# Shaping a minibinder for an archaeal Lrp/AsnC regulator

We begin with a 70-residue minibinder that lays its first helix across a helix and a strand of its target, an archaeal transcriptional regulator of the Lrp/AsnC family. Every structure and binding effect here is computed, not measured.

Target: MDEIDMKILDILREDAKTPYYRIAEKVGIGTTTVHSRIQKLIKEGIIERFTTLINYEKLGYDAFFVLGLSVEPDKIEDVAKKISEYDEVQMVGVTTGAHDIVVEVLGENNKTIGKFINEKIKTIEGVRLNPGSIDISFFTEIYKHTHGIKLVK

Starting design: GLSAEKRYENMAMKVYVYLISQDNDKYDYDDILYMLEEADEDGDGYVTLEEFKKYAPEDVTEAYKEVLNQ

Computed backbone of the complex, before any changes:
């Protein structure tokens, strides 16, 4: 991967629908070369997939929380994999510090997500049931929610 | 800057999650939200423990106390 590939990635990160001829102009190469470089980045797994960022709040999804879970040490991987199967779950990470697993959850409202936590998360074998074993945090303000960094200075 | 309604919703969810983490399934989220809304005499979104005791069962009041100390 060279500087040209990094420039292509930076352009696509800002707008993946950027036409290849416009990418070619910005980078200073031929359009067919842009196409072949992108195909190679996909084949090598550097570009994992194309997807869409959706503003779910405008669709009525008003509940967005972070859960911190205390989990039996020998169950952490199994619990994380089970949690990752639920559509309400946006991210699952095994962490250090105060929690064993951190989960981002999205849903329509607090009642619906509360039931989800009680019925689907709390019931997973290995999730501890004691004071603070399921901790919840809200985002009162979100100033940035992006993935990645600029590759070319 | 949260509205009073958003403060009730956030606090109700914290209390609810605390209760279910202790395997207390006696209340749903709406029950907790209602208790907080009724206890707020000033309507400013902040409910003292003393205000809350008037409208909530002892197990919910204890959960509220613990959440306030977090």
């Amino acid at each position: 991967m060279d500087e040209i590939d990094m420039k292509i990635l930076d352009i696509l990160r800002e707008d993946a629908k950027t036409p290849y001829y416009r990418i070619a102009e910005k980078v200073g190469i031929g359009t067919t070369t842009v196409h072949s470089r992108i195909q190679k980045l996909i084949k090598e797994g550097i570009i994992e997939r194309f997807t869409t960022l959706i503003n779910y709040e405008k669709l009525g999804y008003d509940a967005f929380f972070v859960l911190g879970l205390s989990v039996e040490p020998d169950k952490i991987e199994d619990v994380a994999k089970k949690i990752s199967e639920y559509d309400e779950v946006q991210m699952v990470g095994v962490t250090t510090g105060a929690h064993d697993i951190v989960v981002e959850v999205l849903g329509e409202n607090n009642k619906t997500i509360g039931k989800f936590i009680n019925e689907k998360i709390k019931t997973i074998e290995g999730v501890r049931l004691n004071p603070g074993s399921i901790d919840i945090s809200f985002f009162t303000e979100i100033y940035k929610h992006t993935h990645g960094i600029k590759l070319v200075k | 800057g949260l509205s009073a309604e958003k403060r009730y919703e956030n606090m109700a969810m914290k209390v609810y999650v605390y209760l279910i983490s202790q395997d207390n399934d006696k209340y749903d989220y709406d029950d907790i939200l209602y208790m907080l809304e009724e206890a707020d005499e000033d309507g400013d979104g902040y409910v003292t423990l003393e205000e809350f005791k008037k409208y909530a069962p002892e197990d919910v009041t204890e959960a509220y106390k613990e959440v306030l100390n977090q």

Residues numbered above 70 are the target's; lower numbers are the binder's unless marked otherwise. On the binder's first helix, Met13, Val17 and Ile20 cover a hydrophobic patch formed by the target's Phe65, Ile113, Ile117, Ile134, Ile136 and Phe138. At the rim, Asp23 and Asp25 pair with Lys122, and Asp28 and Asp30 with Lys111. Each step mutates the current lead, the best design so far, and is judged against it.

## Step 1

We first try K6Q + N10I + D23N + D40G. Lys6 grazes the target's Asp62, Asn10 rests on Phe138, Asp23 pairs with Lys122, and Asp40 has no steady target partner. Predicted affinity falls sharply, and no reliable pose emerges. Neutralizing Asp23 removes a salt bridge, which may contribute.

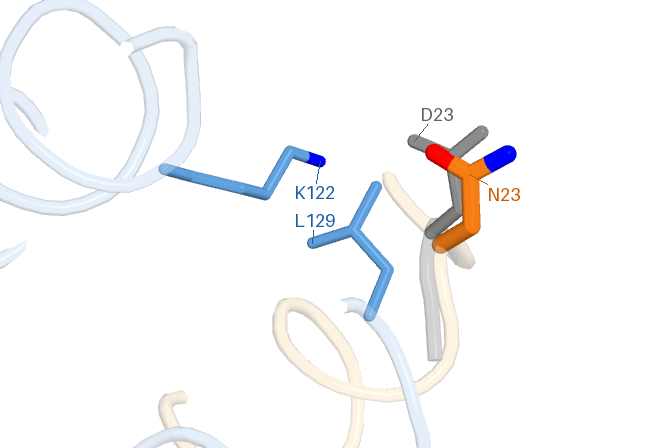
D23N laid onto the earlier pose near Lys122 and Leu129, with the old side chain gray, the new one orange and target residues blue. Only one of the repeated predictions is pictured each time, with dashes for its possible hydrogen bonds; only those that persist from model to model count as bonds in the text.

## Step 2

N10M + M13I + K14F + Y29N changes Met13 in the hydrophobic patch, along with Asn10 and Lys14 on Phe138. Lys14 also hydrogen-bonds to the Ile136 backbone, as Tyr29 does to Asn110. The set is predicted to be severely damaging, leaving no clear placement. Isoleucine branches next to the backbone and may fit poorly where flexible methionine lies.

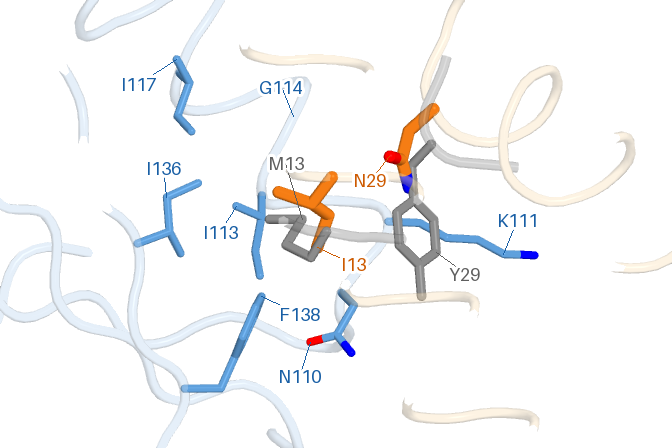
M13I and Y29N near Asn110, Lys111 and Phe138.

## Step 3

In L2G + I20V + D23E + Y29W, Leu2 starts on Thr140, Ile20 on Ile117 and Asn118, Asp23 on Lys122, and Tyr29 on Asn110 and Lys111. Computed binding goes down steeply, with no dependable pose. Perhaps length matters: valine shortens a hydrophobic contact, while glutamate displaces a charge.

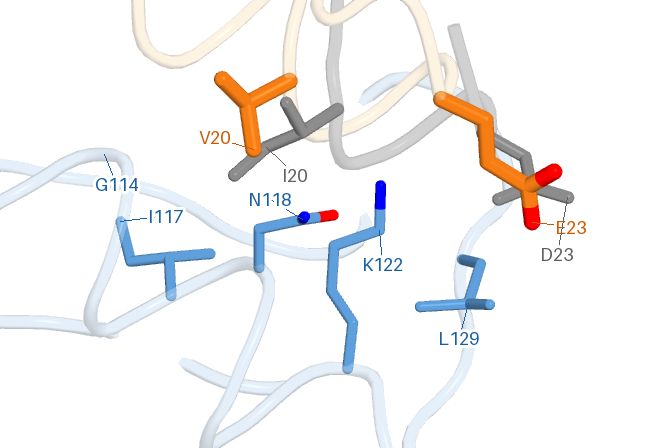
I20V and D23E near Ile117, Asn118 and Lys122.

## Step 4

E9Y + K14Y + V17W + D28Q alters the partners of Asn110, Ile136, Ile134 and Lys111, respectively. This is predicted to diminish binding greatly, and the binder finds no convincing position. Tryptophan is probably too large for Val17's place against Ile134 and Ile136.

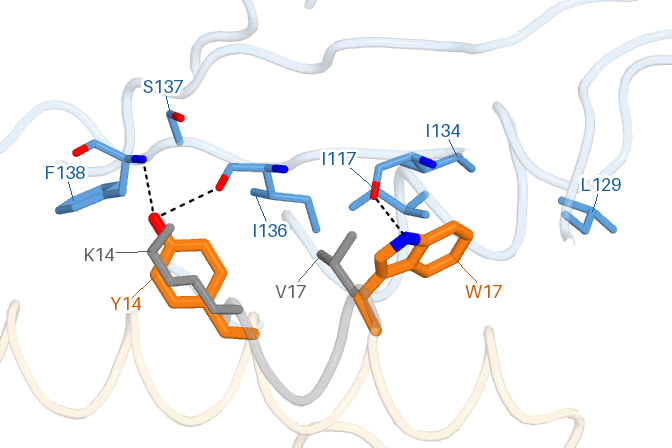
V17W and K14Y near Ile134, Ile136 and Phe138.

## Step 5

K6Q + M13V + I20V + Y29K changes peripheral Lys6, the patch residues Met13 and Ile20, and Tyr29 beside Lys111. Predicted affinity falls a long way, and the pose is unresolved. The valines may underfill the patch, and the new lysine may repel Lys111.

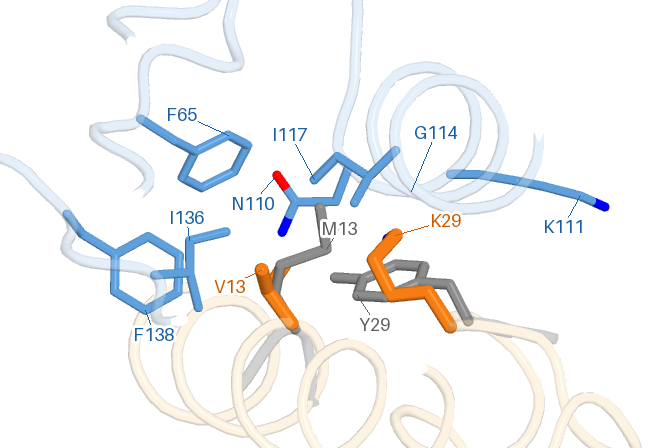
M13V and Y29K laid onto the earlier pose near the target's Phe65, Asn110 and Lys111.

## Step 6

Next is L2S + V17A + Q22Y + D25S. Leu2 touches Thr140, Val17 meets Ile134 and Ile136, Gln22 rests on Pro131, and Asp25 pairs with Lys122. The combination is predicted to be very damaging, with no trustworthy placement. Alanine plausibly leaves a gap over the target's isoleucines.

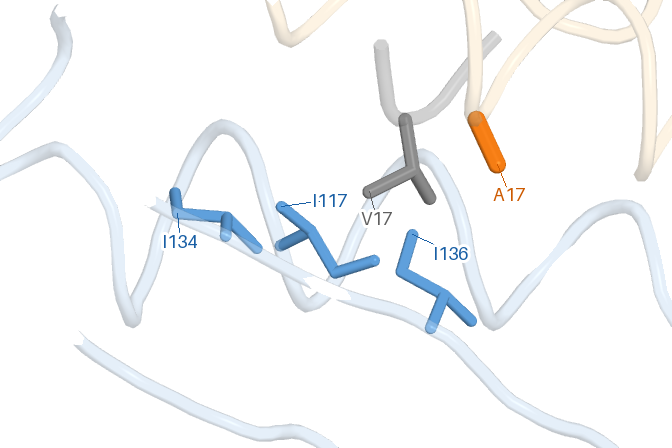
V17A near Ile117, Ile134 and Ile136.

## Step 7

N10E + V17T + Y18N + I20V runs along the first helix, through its contacts with Phe138, Ile136, Pro131 and Ile117. Computed binding goes far down, and no firm pose remains. Threonine resembles valine in shape, but burying its hydroxyl among isoleucines could be costly.

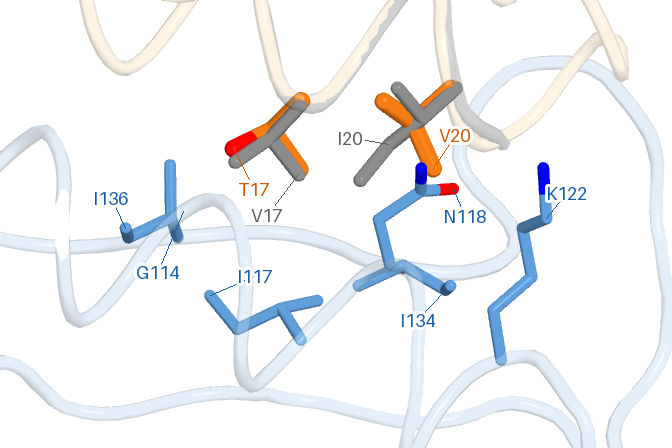
I20V and V17T laid onto the earlier pose near Ile117, Ile134 and Ile136.

## Step 8

Now consider M13L + Y18E + S21A + E66I. Met13 sits in the patch, Tyr18 on Pro131 and Ser21 against Ile134, while Glu66 has no steady target contact. Predicted affinity rises, and all four mutations pass into the current lead.

Leu13 keeps methionine's contacts except Gly114. Glu18 still touches Pro131 and adds a hydrogen bond to the Gly132 backbone. Ala21 retains serine's backbone bond to Asn130, and Ile66 brushes Pro131. Elsewhere, Asn10 gains a hydrogen bond to Asn110 and Ile20 leans on Lys122, while Asp25's salt bridge and Tyr29's hydrogen bond disappear. The new bonds and alanine's preference for helices may help, but we cannot credit any one mutation.

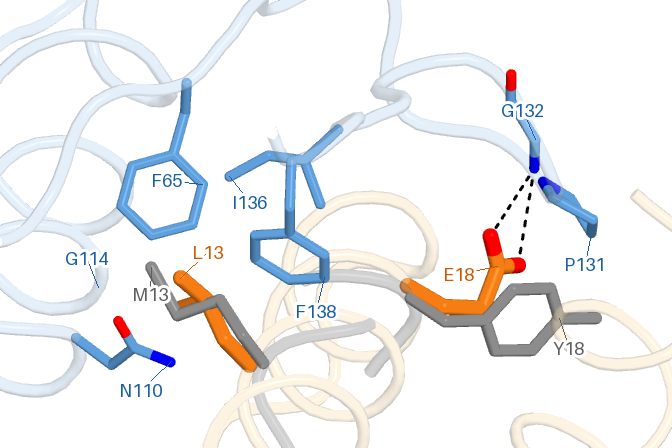
M13L and Y18E near the target's Phe65, Pro131, Gly132 and Phe138.

## Step 9

K6R + E9L + L13I + I20V changes Lys6 near the target's Asp62, Glu9, whose backbone bonds to Asn110, and the patch residues Leu13 and Ile20. It is predicted to diminish binding severely, with no settled pose. Leucine and isoleucine are the same size, so any harm at position 13 would likely come from shape.

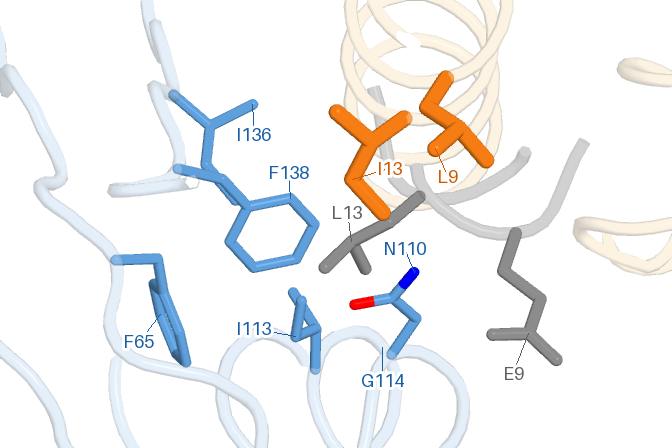
L13I and E9L near Asn110, Ile113 and Phe138.

## Step 10

With E9F + Y16F + V17I + A21S, we change the neighbors of Asn110, Gly114, Ile136 and Asn130, respectively. Predicted affinity falls heavily, and the placement becomes uncertain. Serine already served at position 21 in the starting design, so suspicion rests on the other mutations, perhaps through crowding at position 17.

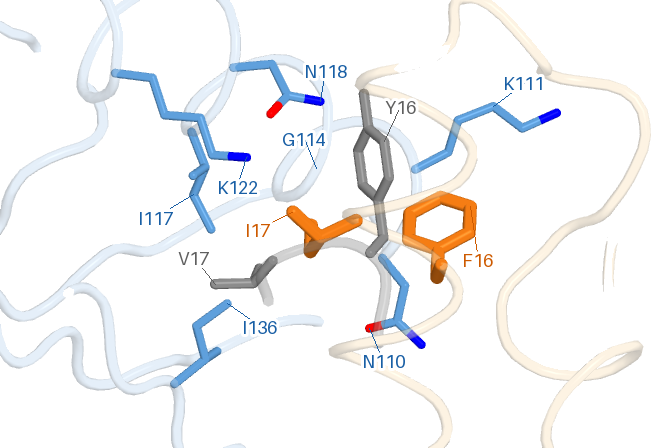
V17I and Y16F near Gly114, Ile117 and Ile136.

## Step 11

L2I + A21H + Y29F + Q70I involves Ala21 against Asn130 and Ile134, Tyr29 on Asn110 and Lys111, and faint terminal contacts with Thr140 and Asp135. Computed binding goes down sharply, without a credible pose. Histidine may be too bulky where the two backbones meet.

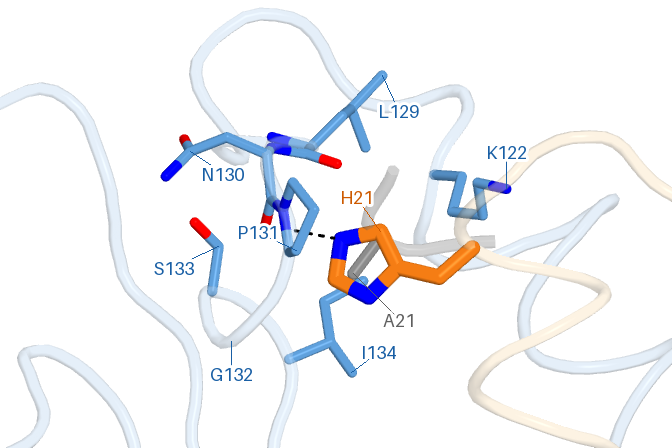
A21H near Leu129, Asn130 and Ile134.

## Step 12

L13T + K14W + E18N + Y29N replaces Leu13 and Lys14 over Ile136 and Phe138, Glu18 at Gly132, and Tyr29 at Lys111. This is predicted to be highly damaging, and no clear arrangement emerges. Small, polar threonine seems a poor match for the hydrophobic patch.

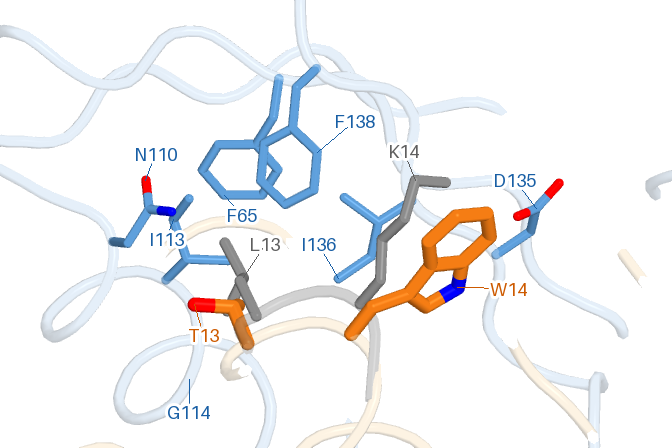
L13T and K14W near Ile113, Ile136 and Phe138.

## Step 13

Take K14S + A21S + D40G + E41V. Lys14 bonds to the Ile136 backbone and Ala21 to that of Asn130, while Asp40 and Glu41 lack steady target contacts. The set is predicted to be tolerated, with binding about unchanged, and the current lead stays.

Ser14 only skims Ile136 and Phe138, and Ser21 keeps the backbone bond while also touching Ser133. Lys14's hydrogen bond therefore looks dispensable, unless the other mutations compensate.

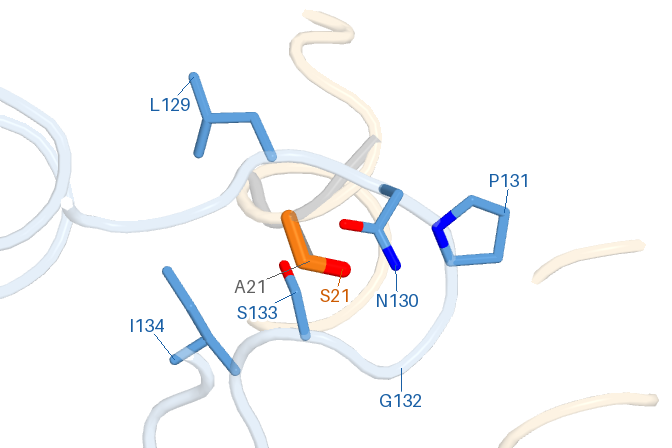
A21S near Asn130, Ser133 and Ile134.

## Step 14

In K6Y + K14R + Y16R + D23E, the old residues meet the target's Asp62 (faintly), Ile136, Gly114 and Lys122, respectively. Predicted affinity falls steeply, leaving the pose in doubt. Glycine offers a flat spot for Tyr16's ring, whereas arginine may bring unwelcome charge to a target helix that already carries lysines.

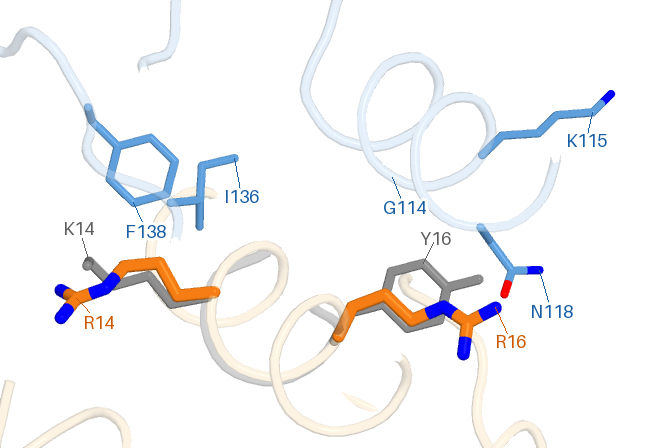
K14R and Y16R laid onto the earlier pose near Gly114, Lys115 and Ile136.

## Step 15

K6L + E9Q + Y16D + E18A changes peripheral Lys6, Glu9 at Asn110, Tyr16 on Gly114, and Glu18 at Gly132. Together they are predicted to diminish binding greatly, with no reliable placement. Aspartate probably cannot cover Gly114 as a ring does, and alanine has no side-chain group to bond with Gly132.

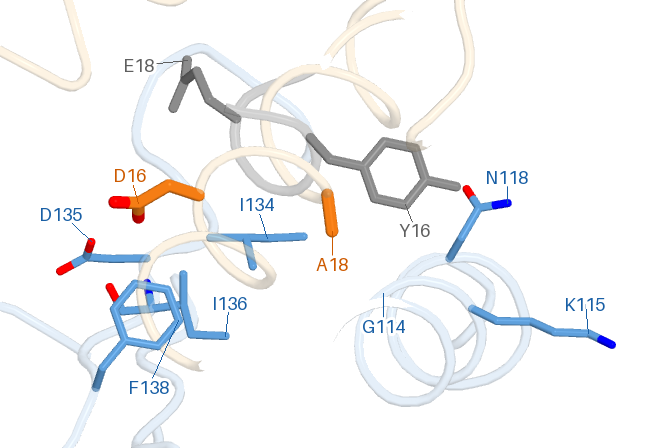
E18A and Y16D laid onto the earlier pose near Gly114, Asn118 and Ile134.

## Step 16

We turn to L13W + K14R + D30E + Q70R. Leu13 fills the patch, Lys14 bonds to Ile136, Asp30 pairs with Lys111, and Gln70 grazes Asp135. Computed binding goes down by a wide margin.

The binder shifts, and both arginines form salt bridges with Asp135. However, Trp13 loses the target's Phe65 and Ile136, Glu30 leaves Lys111, and Glu9 and Asn10 lose their bonds to Asn110. Tryptophan may pry the helix out of place, at a cost the new contacts apparently cannot repay.

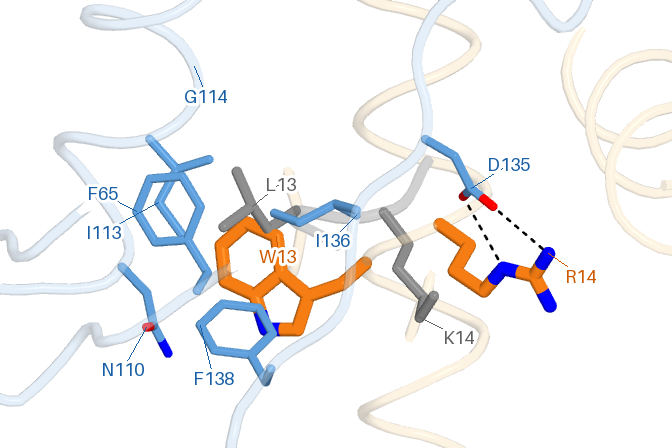
L13W and K14R near the target's Phe65, Asp135 and Phe138.

## Step 17

In G1H + K14A + E37K + V60A, only Lys14 starts with steady target contacts, at Ile136 and Phe138. The set is predicted to boost binding, and all four mutations join the current lead.

Ala14 touches Phe138 but gives up Ile136, His1 brushes Glu141, and Lys37 and Ala60 have no steady target partners. These contacts do not explain the gain, though alanine might stabilize the first helix.

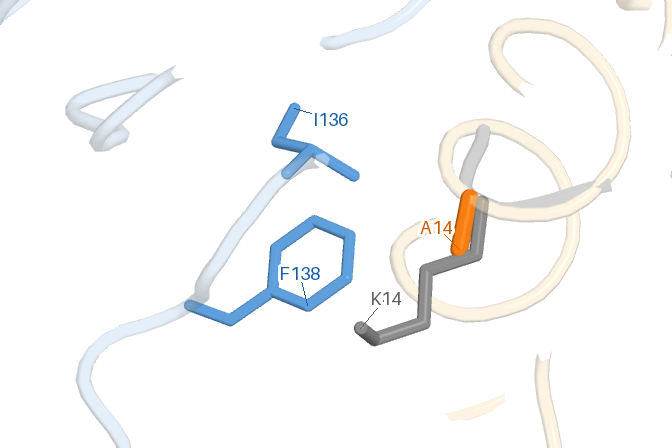
K14A near Ile136 and Phe138.

## Step 18

E9Q + N10L + V17L + D23L changes Glu9 and Asn10, both bonded to Asn110, Val17 on the target's strand, and Asp23 at Lys122 and Leu129. It is predicted to be severely damaging, with no convincing pose. Leucine cannot make the side-chain bonds of Asn10 or Asp23, and it may overfill position 17.

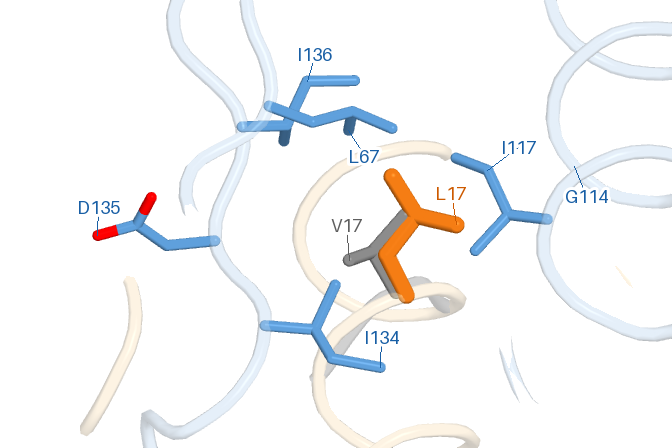
V17L laid onto the earlier pose near Ile117, Ile134 and Ile136.

## Step 19

Y16H + I20K + A21L + Y29H alters the residues resting on Gly114, Ile117, Ile134 and Asn110, respectively. Predicted affinity falls far below that of the current lead.

His16 leaves Gly114, Lys20 leaves Ile117, and His29 keeps only Lys111. Leu21 reaches Lys122 and Leu129 but loses the backbone bond to Asn130. Asp23's salt bridge and Leu13's contact with Ile136 also go, although the binder's ends gain contacts. Bulk at position 21 and charge at position 20 likely disturb the close fit.

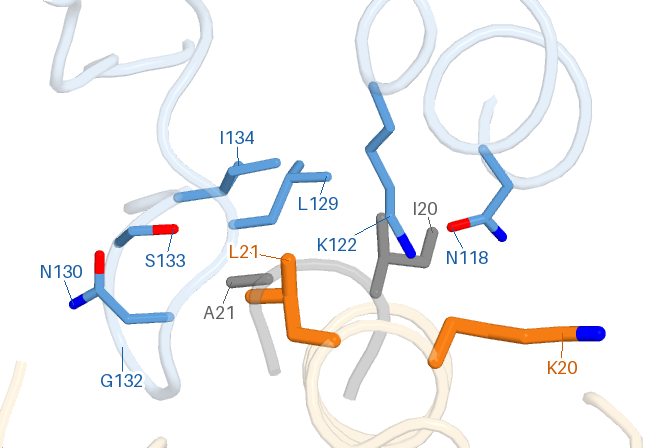
A21L and I20K near Lys122, Leu129 and Asn130.

## What this target wants

The best design is the one from step 17, with predicted binding far better than at the start. It carries G1H + M13L + K14A + Y18E + S21A + E37K + V60A + E66I.

Final design: HLSAEKRYENMALAVYVELIAQDNDKYDYDDILYMLKEADEDGDGYVTLEEFKKYAPEDATEAYKIVLNQ

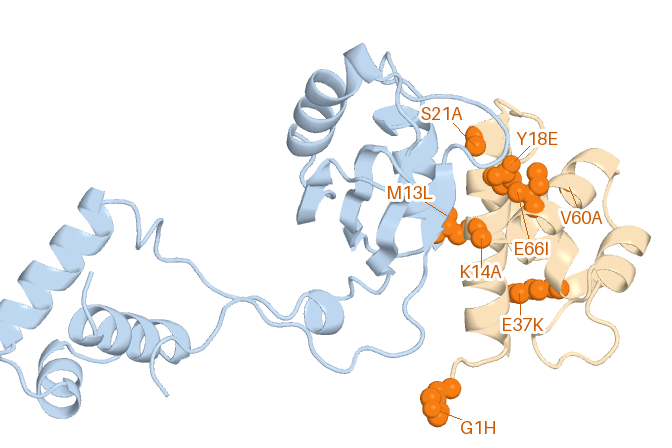
The final complex, with the target pale blue, the binder pale orange and side chains that differ from the start as orange spheres.

Because mutations always came in groups, preferences at single positions are inferences. The predictions favor a helix with closely fitted hydrophobic side chains: Leu13 against the target's Phe65, Ile113 and Phe138, Val17 on Ile134 and Ile136, and Ile20 on Ile117. They favor small residues at position 14, beside Phe138, and at position 21, where the backbone bonds to Asn130.

Around this core, the favored design keeps Tyr16 over Gly114 and Tyr29 against Asn110 and Lys111. Asn10 and Glu18 supply hydrogen bonds, while Asp23 and Asp30 answer the charges of Lys122 and Lys111.

The predictions argue against isoleucine, valine, threonine or tryptophan at position 13, against resizing positions 17 and 20 or making them polar, and against bulky replacements at positions 14 and 21. They also discourage giving up Tyr16, Tyr29 or Asp23, or trading the fit of the core for extra salt bridges.